# A helical minibinder on a plant B3 domain protein

The surface covered by this binder is a stretch of β-strands bearing aromatic and aliphatic side chains. Around it lie loops rich in arginine and proline and a helix that presents glutamates. It belongs to a TF-B3 domain-containing protein from the Paniceae grasses, and the 63-residue binder meets it mainly through its second and third helices. All structures and binding effects described here are computed, and none has been tested by experiment.

Target sequence: MQVCRPVLVLRKPLVMSYLSRQQNYLGITRAEYDRCFRRPGLLTADEHGGVHGRGGLPLRALDRRGVQHRMVLAHLKKTYRLRAGWGRFLRNAGVRQDDGGHVGDVVEVWAFRSPAWGTKLGLVLLHYTKEEDAQMTMEMSSRRRRSPCRQPSRLCP

Starting binder: MKSPEEQAEEKLAKLTDPEAKELVERRLKFIRKDMAGDEEKKNSAISGLIGEIDEFAEAEAEE

Predicted complex (target, then binder):
């Protein structure tokens, strides 16, 4: 039975290469792919094969407002890429490509399987600004501040 | 009759999986922020989210 509940897959800060209009993809290292997709069993064998096959693995992704974007998760050389709808996703999030002011913004990648989507792997991509990330970090620290311990906020992988 | 936002809060309260709860909480927060001042658009987005919450709840029940 494939698990339908959502899981946090990975969290990536935006860097200039992910903001490039020419490249137009989110980069995923082989180590991240192995740790976050392959080893946890998030992908079926057929899906993993699709990622490495011609054309990649098509996925549906929701942004933080619930708008759908078509994406492709694909292997290329030694890395993985979430591409196709990446540029549209950024535009809908108010992120201008080739604008270094967005360096350090965060994208969280969540995965789930929906019966409405034929039990295929789907994503939720949550973009938030550096300022929103800082505010969320403060809120998490406040919720844990039942003790006097000061701890640096660390976001999940 | 309950608003979409009230319905979503009730359904969120019934979820037990910590990751599902966190994702839904973040989605509601962002929808409220992004669509502040536009109640119709906010309610439409939350209605879509309710469908997702229902699927997460069904997944919990199957496990």
């Amino acid at each position: 039975m494939q698990v339908c509940r959502p899981v946090l897959v990975l969290r990536k800060p935006l860097v200039m290469s992910y903001l490039s209009r020419q490249q137009n993809y989110l980069g995923i290292t082989r180590a991240e792919y192995d740790r976050c997709f392959r080893r946890p069993g998030l992908l079926t064998a057929d899906e993993h094969g699709g990622v490495h096959g011609r054309g990649g693995l098509p996925l549906r992704a929701l942004d933080r407002r619930g708008v759908q974007h078509r994406m492709v998760l694909a292997h290329l050389k030694k890395t993985y890429r979430l591409r196709a709808g990446w540029g549209r996703f950024l535009r809908n999030a108010g992120v201008r490509q080739d604008d270094g002011g967005h360096v350090g913004d965060v994208v969280e990648v969540w995965a789930f399987r929906s019966p409405a989507w034929g039990t295929k792997l789907g994503l939720v991509l949550l973009h938030y600004t550096k300022e929103e990330d800082a505010q969320m970090t403060m809120e998490m620290s406040s919720r844990r501040r039942r003790s006097p311990c000061r701890q640096p906020s660390r976001l999940c992988p | 009759m309950k608003s979409p936002e009230e319905q979503a809060e009730e359904k969120l309260a019934k979820l037990t999986d910590p990751e599902a709860k966190e994702l839904v909480e973040r989605r509601l927060k962002f929808i409220r922020k992004d669509m502040a001042g536009d109640e119709e658009k906010k309610n439409s987005a939350i209605s879509g989210l309710i469908g997702e919450i229902d699927e997460f709840a069904e997944a919990e029940a199957e496990e």

Each mutant is made from, and compared with, the best design so far, called the template. Substitutions are always in the binder, and target residues are identified as such.

## 1. Glu19 to Ser and Arg27 to Lys

Changing Glu19 to Ser and Arg27 to Lys, both in helix 2, is predicted to impair binding severely. Glu19 hydrogen-bonds to the backbone of target Leu8 and lies against target Trp110, while Arg27 rests on target Arg64 and hydrogen-bonds to its backbone. Both replacements only graze the target. Serine is probably too short and lysine lacks arginine's branched hydrogen-bonding group, but their effects cannot be separated. The starting design remains the template.

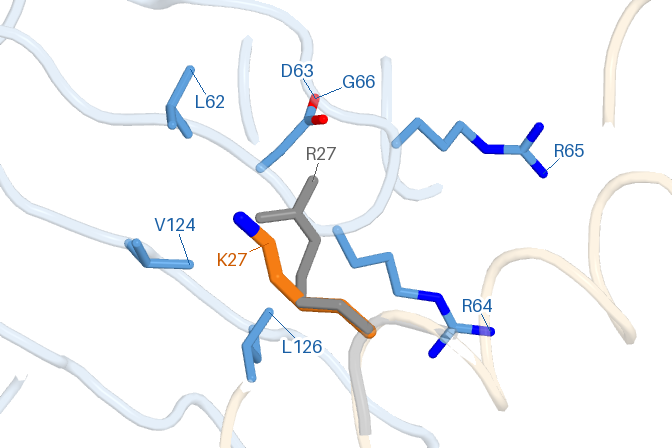
Arg27 to Lys near target Leu62, Arg64, Val124 and Leu126, with the old side chain gray, the new one orange and target residues blue. The close-ups each come from a single predicted structure, whose polar contacts are dashed; the discussion ignores those that don't recur across predictions.

## 2. Glu40 to Lys

Replacing Glu40 with Lys leaves predicted binding essentially unchanged. Neither side chain makes a lasting contact with the target from this position in helix 3, which probably explains why a full charge reversal is tolerated. The substitution is not kept.

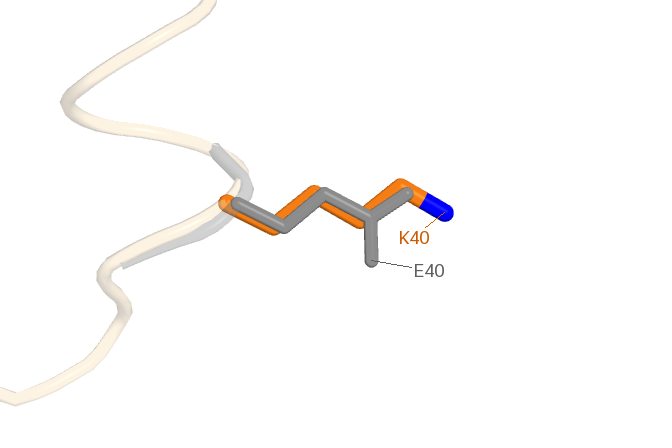
Glu40 to Lys, with no target residue near enough to be drawn.

## 3. Asp17 to Tyr

The Asp17 to Tyr mutant underperforms by a wide margin in silico. From the loop before helix 2, Asp17 lies against target Arg5 and forms a salt bridge with it. The mutant cannot be placed reliably on the target, so its contacts are unknown. A bulky, neutral ring plausibly suits this spot less well than a compact carboxylate. Asp17 stays.

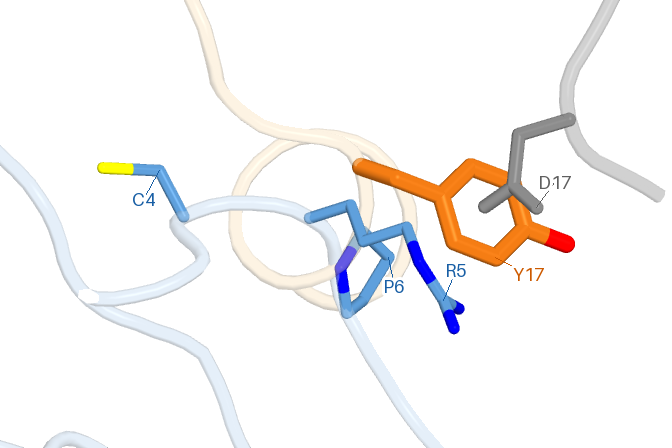
Asp17 to Tyr near target Cys4, Arg5 and Pro6, with the mutant laid onto the template's pose.

## 4. Arg27 to His

Substituting His for Arg27 is computed to be strongly unfavorable, and no dependable binding mode emerges. Arginine extends from helix 2 to the backbone of target Arg64. The shorter, stiffer histidine may be unable to span that distance or fit the space along the way. The template is unchanged.

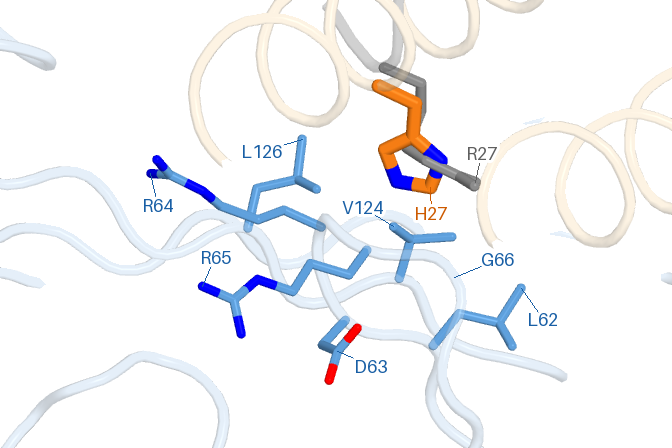
Arg27 to His beside target Leu62, Arg64, Val124 and Leu126.

## 5. Lys33 to Gln and Ala59 to Asn

Together, Lys33 to Gln and Ala59 to Asn are predicted to impair binding greatly. Lys33, in helix 2, pairs with target Glu132, although it also sits near the like charge of target Arg64. Ala59, in helix 3, touches target Cys4. The mutant's position on the target is uncertain. Losing the salt bridge or crowding the small alanine site could be responsible, and neither substitution is retained.

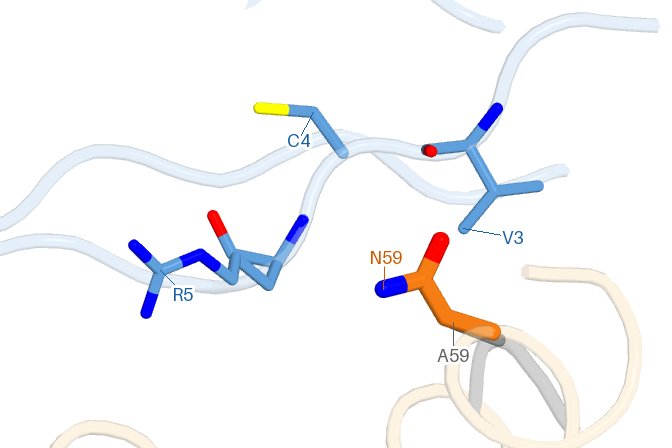
Ala59 to Asn near target Val3, Cys4 and Arg5.

## 6. Asp34 to Phe and Glu55 to Ser

A mutant combining Asp34 to Phe with Glu55 to Ser underperforms badly in silico. Asp34, in helix 2, forms salt bridges with target Arg64 and Arg65. Glu55, in helix 3, hydrogen-bonds to target Ser114 and leans on Pro115 in the same loop. Removing acids from these separate edges of the site may leave the binder poorly anchored, but the modeled complex is too uncertain to show how. Both acids stay.

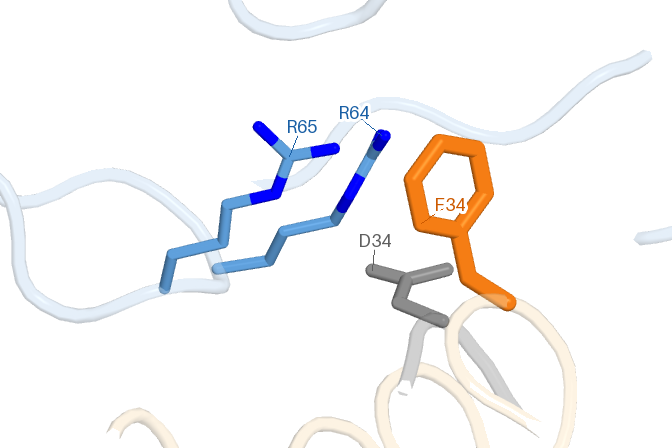
Asp34 to Phe facing target Arg64 and Arg65.

## 7. Glu62 to Val

Changing Glu62 to Val is predicted to improve binding. At the end of helix 3, the glutamate has no persistent partner, whereas valine settles against target Met1. This small nonpolar contact may help, as may the removal of an unpaired charge. The mutant becomes the template.

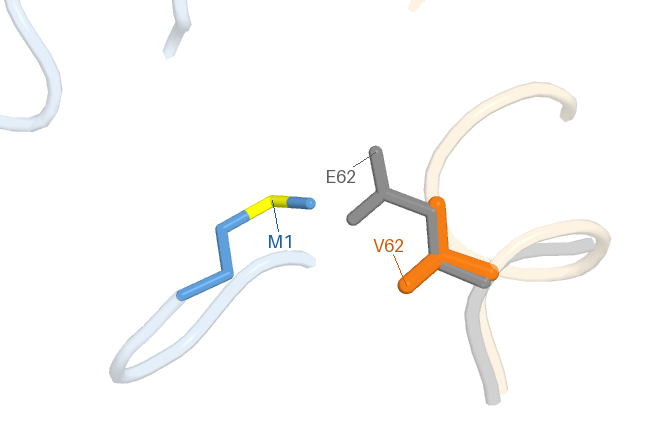
Binder Glu62 to Val next to target Met1.

## 8. Arg27 to Met and Val62 to Ala

The pairing of Arg27 to Met with Val62 to Ala outperforms the template in silico. Position 27 gives up its contacts with target Arg64 and instead lies on target Val124, while Ala62 no longer reaches target Met1. Binder Ile31 gains a contact with target Arg65, and binder Arg26 and Glu55 slip away from target Met136 and Pro115, respectively.

Methionine is long, flexible and uncharged, which may suit a nonpolar patch beside an arginine loop better than arginine, lysine or histidine does. The credit cannot be divided between the substitutions, but the old contacts at both positions are evidently dispensable. Both changes are carried forward.

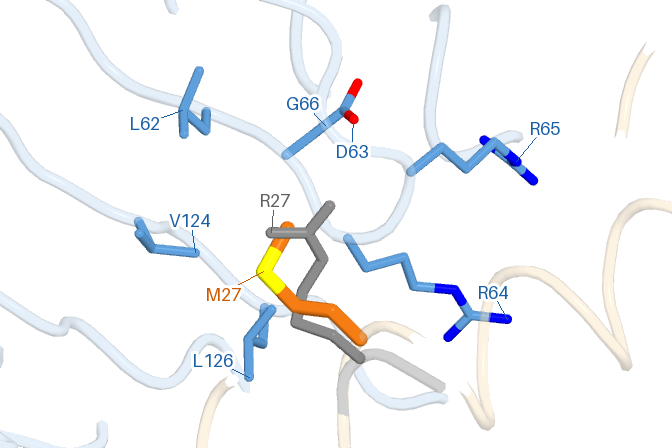
Arg27 to Met among target Leu62, Arg64, Val124 and Leu126.

## 9. Glu55 to Ile

Isoleucine in place of Glu55 is computed to be unfavorable. It lies against target Ser114 and Pro115 but cannot make glutamate's hydrogen bond to the serine. Nonpolar contact seems a poor exchange for a polar partner at this loop, and Glu55 is kept.

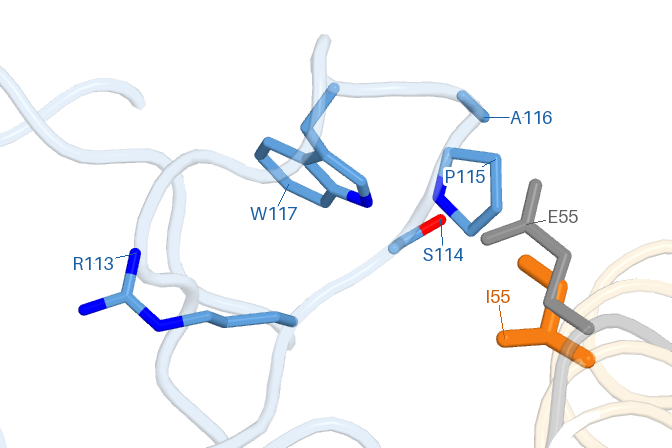
Glu55 to Ile beside target Ser114, Pro115, Ala116 and Trp117.

## 10. Asp17 to Asn and Glu19 to Ile

Introducing Asp17 to Asn along with Glu19 to Ile is predicted to impair binding sharply. Asn17 still touches target Arg5 but has no charge for a salt bridge. Ile19 stays on target Trp110 while losing target Val7 and the hydrogen bond to the target's Leu8 backbone. Farther off, binder Glu55 loses its hydrogen bond to target Ser114. Shape alone seems insufficient here, though either substitution could dominate. Neither is adopted.

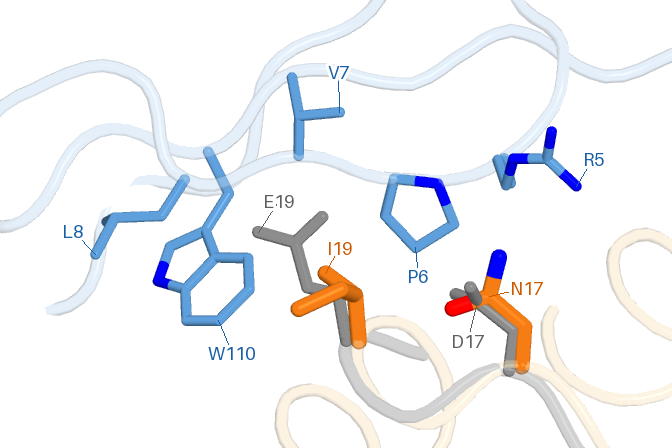
Asp17 to Asn and Glu19 to Ile along target Arg5, Pro6, Val7, Leu8 and Trp110.

## 11. Asp34 to Ser

On its own, Asp34 to Ser is computed to be highly unfavorable, and it leaves the binder without a well-defined placement. Serine is small and polar but cannot balance the charges of target Arg64 and Arg65. Since crowding is unlikely, the lost carboxylate is the probable cause, and it may also account for the earlier result with phenylalanine. The template keeps Asp34.

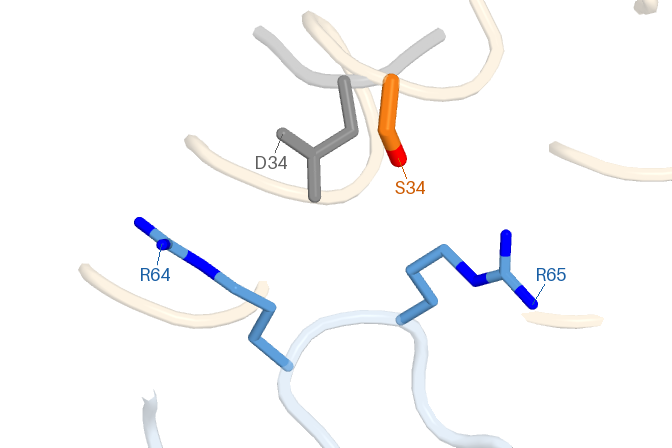
Asp34 to Ser opposite target Arg64 and Arg65.

## 12. Met35 to Leu and Glu52 to Met

Met35 to Leu combined with Glu52 to Met is predicted to improve binding. Leu35, in helix 2, rests on target Arg65 as methionine did. In helix 3, Glu52 touches target Leu62, and Met52 extends that contact to target Phe112. Trading a charge for a flexible nonpolar chain against these hydrophobic residues is a likely source of the gain.

Binder Glu55 also regains target Pro115, while Asp17 lies less closely on target Arg5 and Glu19 leaves target Val7. This mutant is the new template.

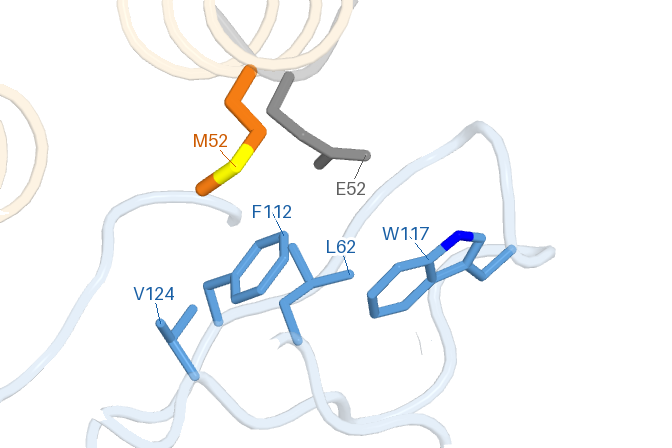
Glu52 to Met near target Leu62, Phe112, Trp117 and Val124.

## 13. Glu19 to Asp and Leu35 to Met

With Glu19 to Asp and Leu35 to Met, the binder performs about as well as the template in silico. Asp19 keeps target Trp110 but loses the hydrogen bond to target Leu8, and Met35 still lies on target Arg65. Binder Asp17 moves back against target Arg5, and Met52 loses target Leu62.

Unless the substitutions offset each other, the Leu8 hydrogen bond is expendable when position 19 stays acidic, and position 35 accepts either residue. That would point to Met52 as the source of the preceding gain. The template stands.

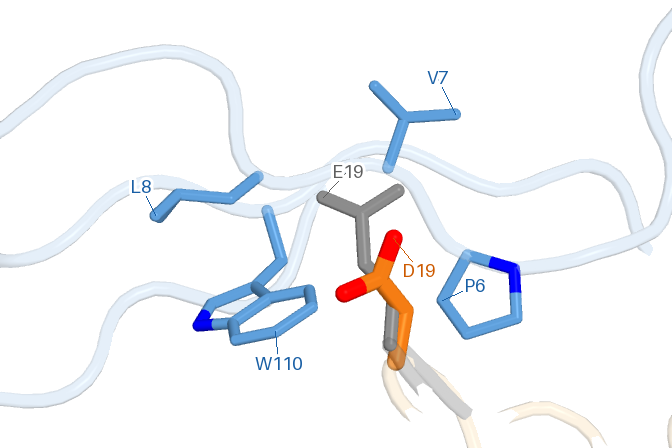
Glu19 to Asp near target Pro6, Val7, Leu8 and Trp110.

## 14. Phe30 to Met and Met52 to Phe

Exchanging residue types through Phe30 to Met and Met52 to Phe is computed to be very unfavorable. In helix 2, Met30 keeps the ring's partners, target Arg64 and Tyr128, and adds target Leu126. Phe52 likewise keeps its predecessor's partners and adds target Val124.

The losses appear elsewhere. Binder Glu19 no longer bonds to target Leu8, Glu55 leaves target Pro115, Phe56 leaves target Phe112, and Asp34 approaches the like charge of target Glu132. The new side chains may gain local contacts at the expense of the overall fit. Both are discarded.

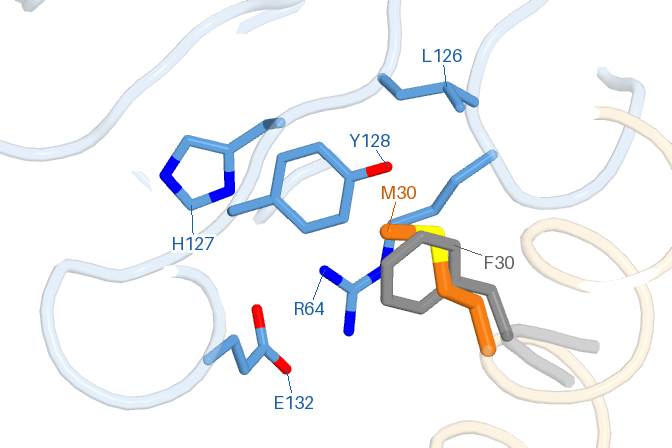
Phe30 to Met among target Arg64, Leu126, Tyr128 and Glu132.

## 15. Leu23 to Ile and Glu55 to Ile

The mutant carrying Leu23 to Ile and Glu55 to Ile underperforms in silico, and the binder shifts on the target. In helix 2, Ile23 keeps target Pro6 and Trp110 but trades target Val124 for Leu126. Ile55 abandons the target's Ser114 loop for its Leu62 and Phe112.

Binder Met27 gains target Arg64 and Tyr128, but Glu19, Glu22 and Arg26 lose their contacts with target Leu8, Trp110 and Leu126, respectively. Ile55 was already unfavorable alone, so the cost of Ile23 is unclear. The template is retained.

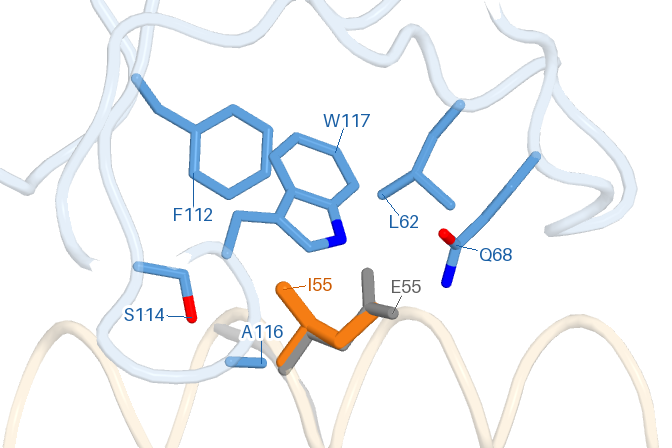
Glu55 to Ile near target Leu62, Phe112, Ser114 and Trp117, with the old binder laid onto the new pose.

## 16. Phe30 to Val

Shrinking Phe30 to Val is predicted to impair binding substantially. Valine still touches target Arg64 but falls short of target Tyr128. Binder Ile31 also loses target Arg65, and Glu19 loses its hydrogen bond to target Leu8. The broad phenyl ring probably seats helix 2 by lying against both arginine and tyrosine, and valine's lower helix propensity may add to the cost. Phe30 stays.

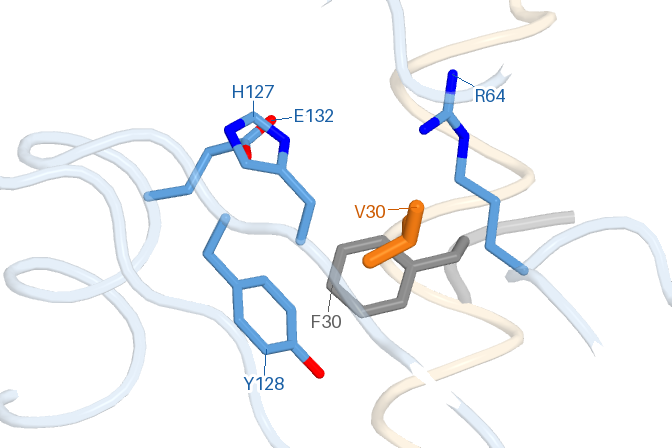
Phe30 to Val near target Arg64, His127, Tyr128 and Glu132.

## 17. Glu55 to Asp and Phe56 to Trp

The neighboring helix 3 substitutions Glu55 to Asp and Phe56 to Trp are computed to be unfavorable. Asp55 preserves the hydrogen bond to target Ser114 and the contact with target Pro115. Trp56 lies on target Pro6 and Phe112, just as phenylalanine does. These nearly unchanged contacts do not explain the decline, and neither substitution is kept.

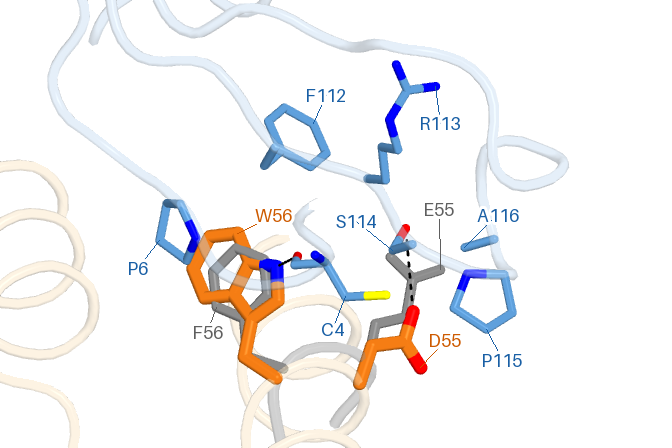
Glu55 to Asp and Phe56 to Trp near target Pro6, Phe112, Ser114 and Pro115.

## 18. Phe30 to Tyr and Asp34 to Asn

Combining Phe30 to Tyr with Asp34 to Asn underperforms heavily in silico. Tyr30 keeps target Arg64 but exchanges target Tyr128 for Arg65. Asn34, similar in shape to aspartate but neutral, loses steady contact with the target altogether. Binder Glu19 and Glu22 also lose their contacts with target Leu8 and Trp110, respectively. The result fits a need for negative charge at position 34, although tyrosine may contribute. The template is unchanged.

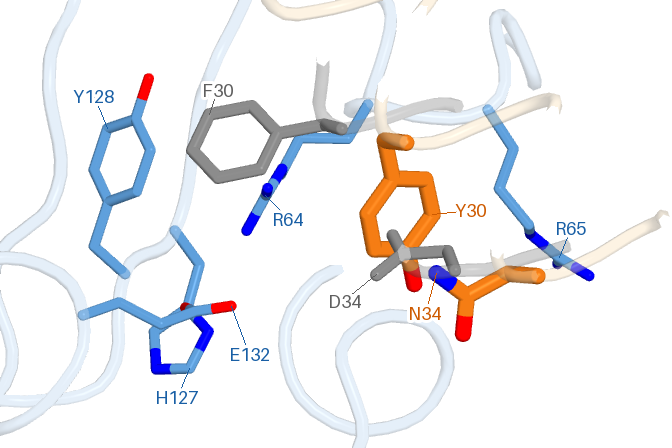
Phe30 to Tyr and Asp34 to Asn near target Arg64, Arg65, Tyr128 and Glu132.

## What the target wants from a binder

The best design is mutant 12, which far outperforms the starting binder in silico and has a confidently modeled interface. It differs from the start by Arg27 to Met, Met35 to Leu, Glu52 to Met and Glu62 to Ala.

Final binder: MKSPEEQAEEKLAKLTDPEAKELVERMLKFIRKDLAGDEEKKNSAISGLIGMIDEFAEAEAAE

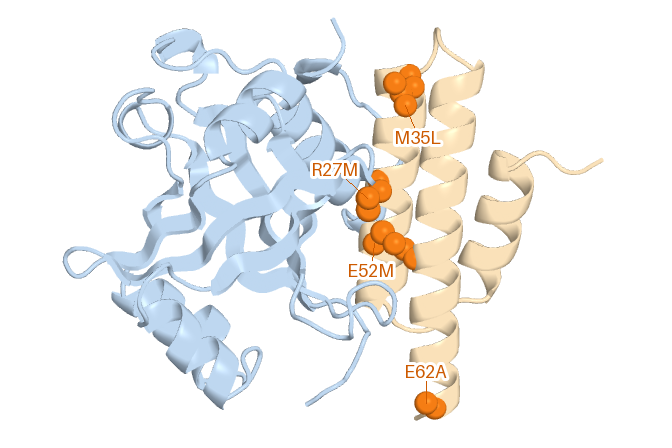
The final complex, with the target pale blue, the binder pale orange and the side chains that differ from the start as orange spheres.

The predictions favor a nonpolar center over the target's strands. Binder Leu23 covers target Pro6, Trp110 and Val124, and Phe56 covers target Pro6 and Phe112. Flexible methionines at 27 and 52 suit the surface around target Val124, Leu62 and Phe112, though each arrived with a second substitution. Position 30 is best served by phenylalanine, against target Arg64 and Tyr128.

At the rim, the predictions favor acids: Asp34 for target Arg64 and Arg65, Asp17 for target Arg5, Glu55 for target Ser114, and Glu or Asp at 19 beside target Trp110. Binder Arg26, Lys29 and Lys33 pair with target Glu108, Glu139 and Glu132, and binder Glu63 with target Arg5, but none is varied alone. Position 40 tolerates either charge, position 35 appears to accept Leu or Met, and position 62 does well with a small nonpolar residue.

The modeled results argue against neutralizing the rim acids, shrinking Phe30 or placing histidine at 27. They also discourage adding bulk merely to touch more of the target, because a side chain can gain neighbors while the binder as a whole fits less well.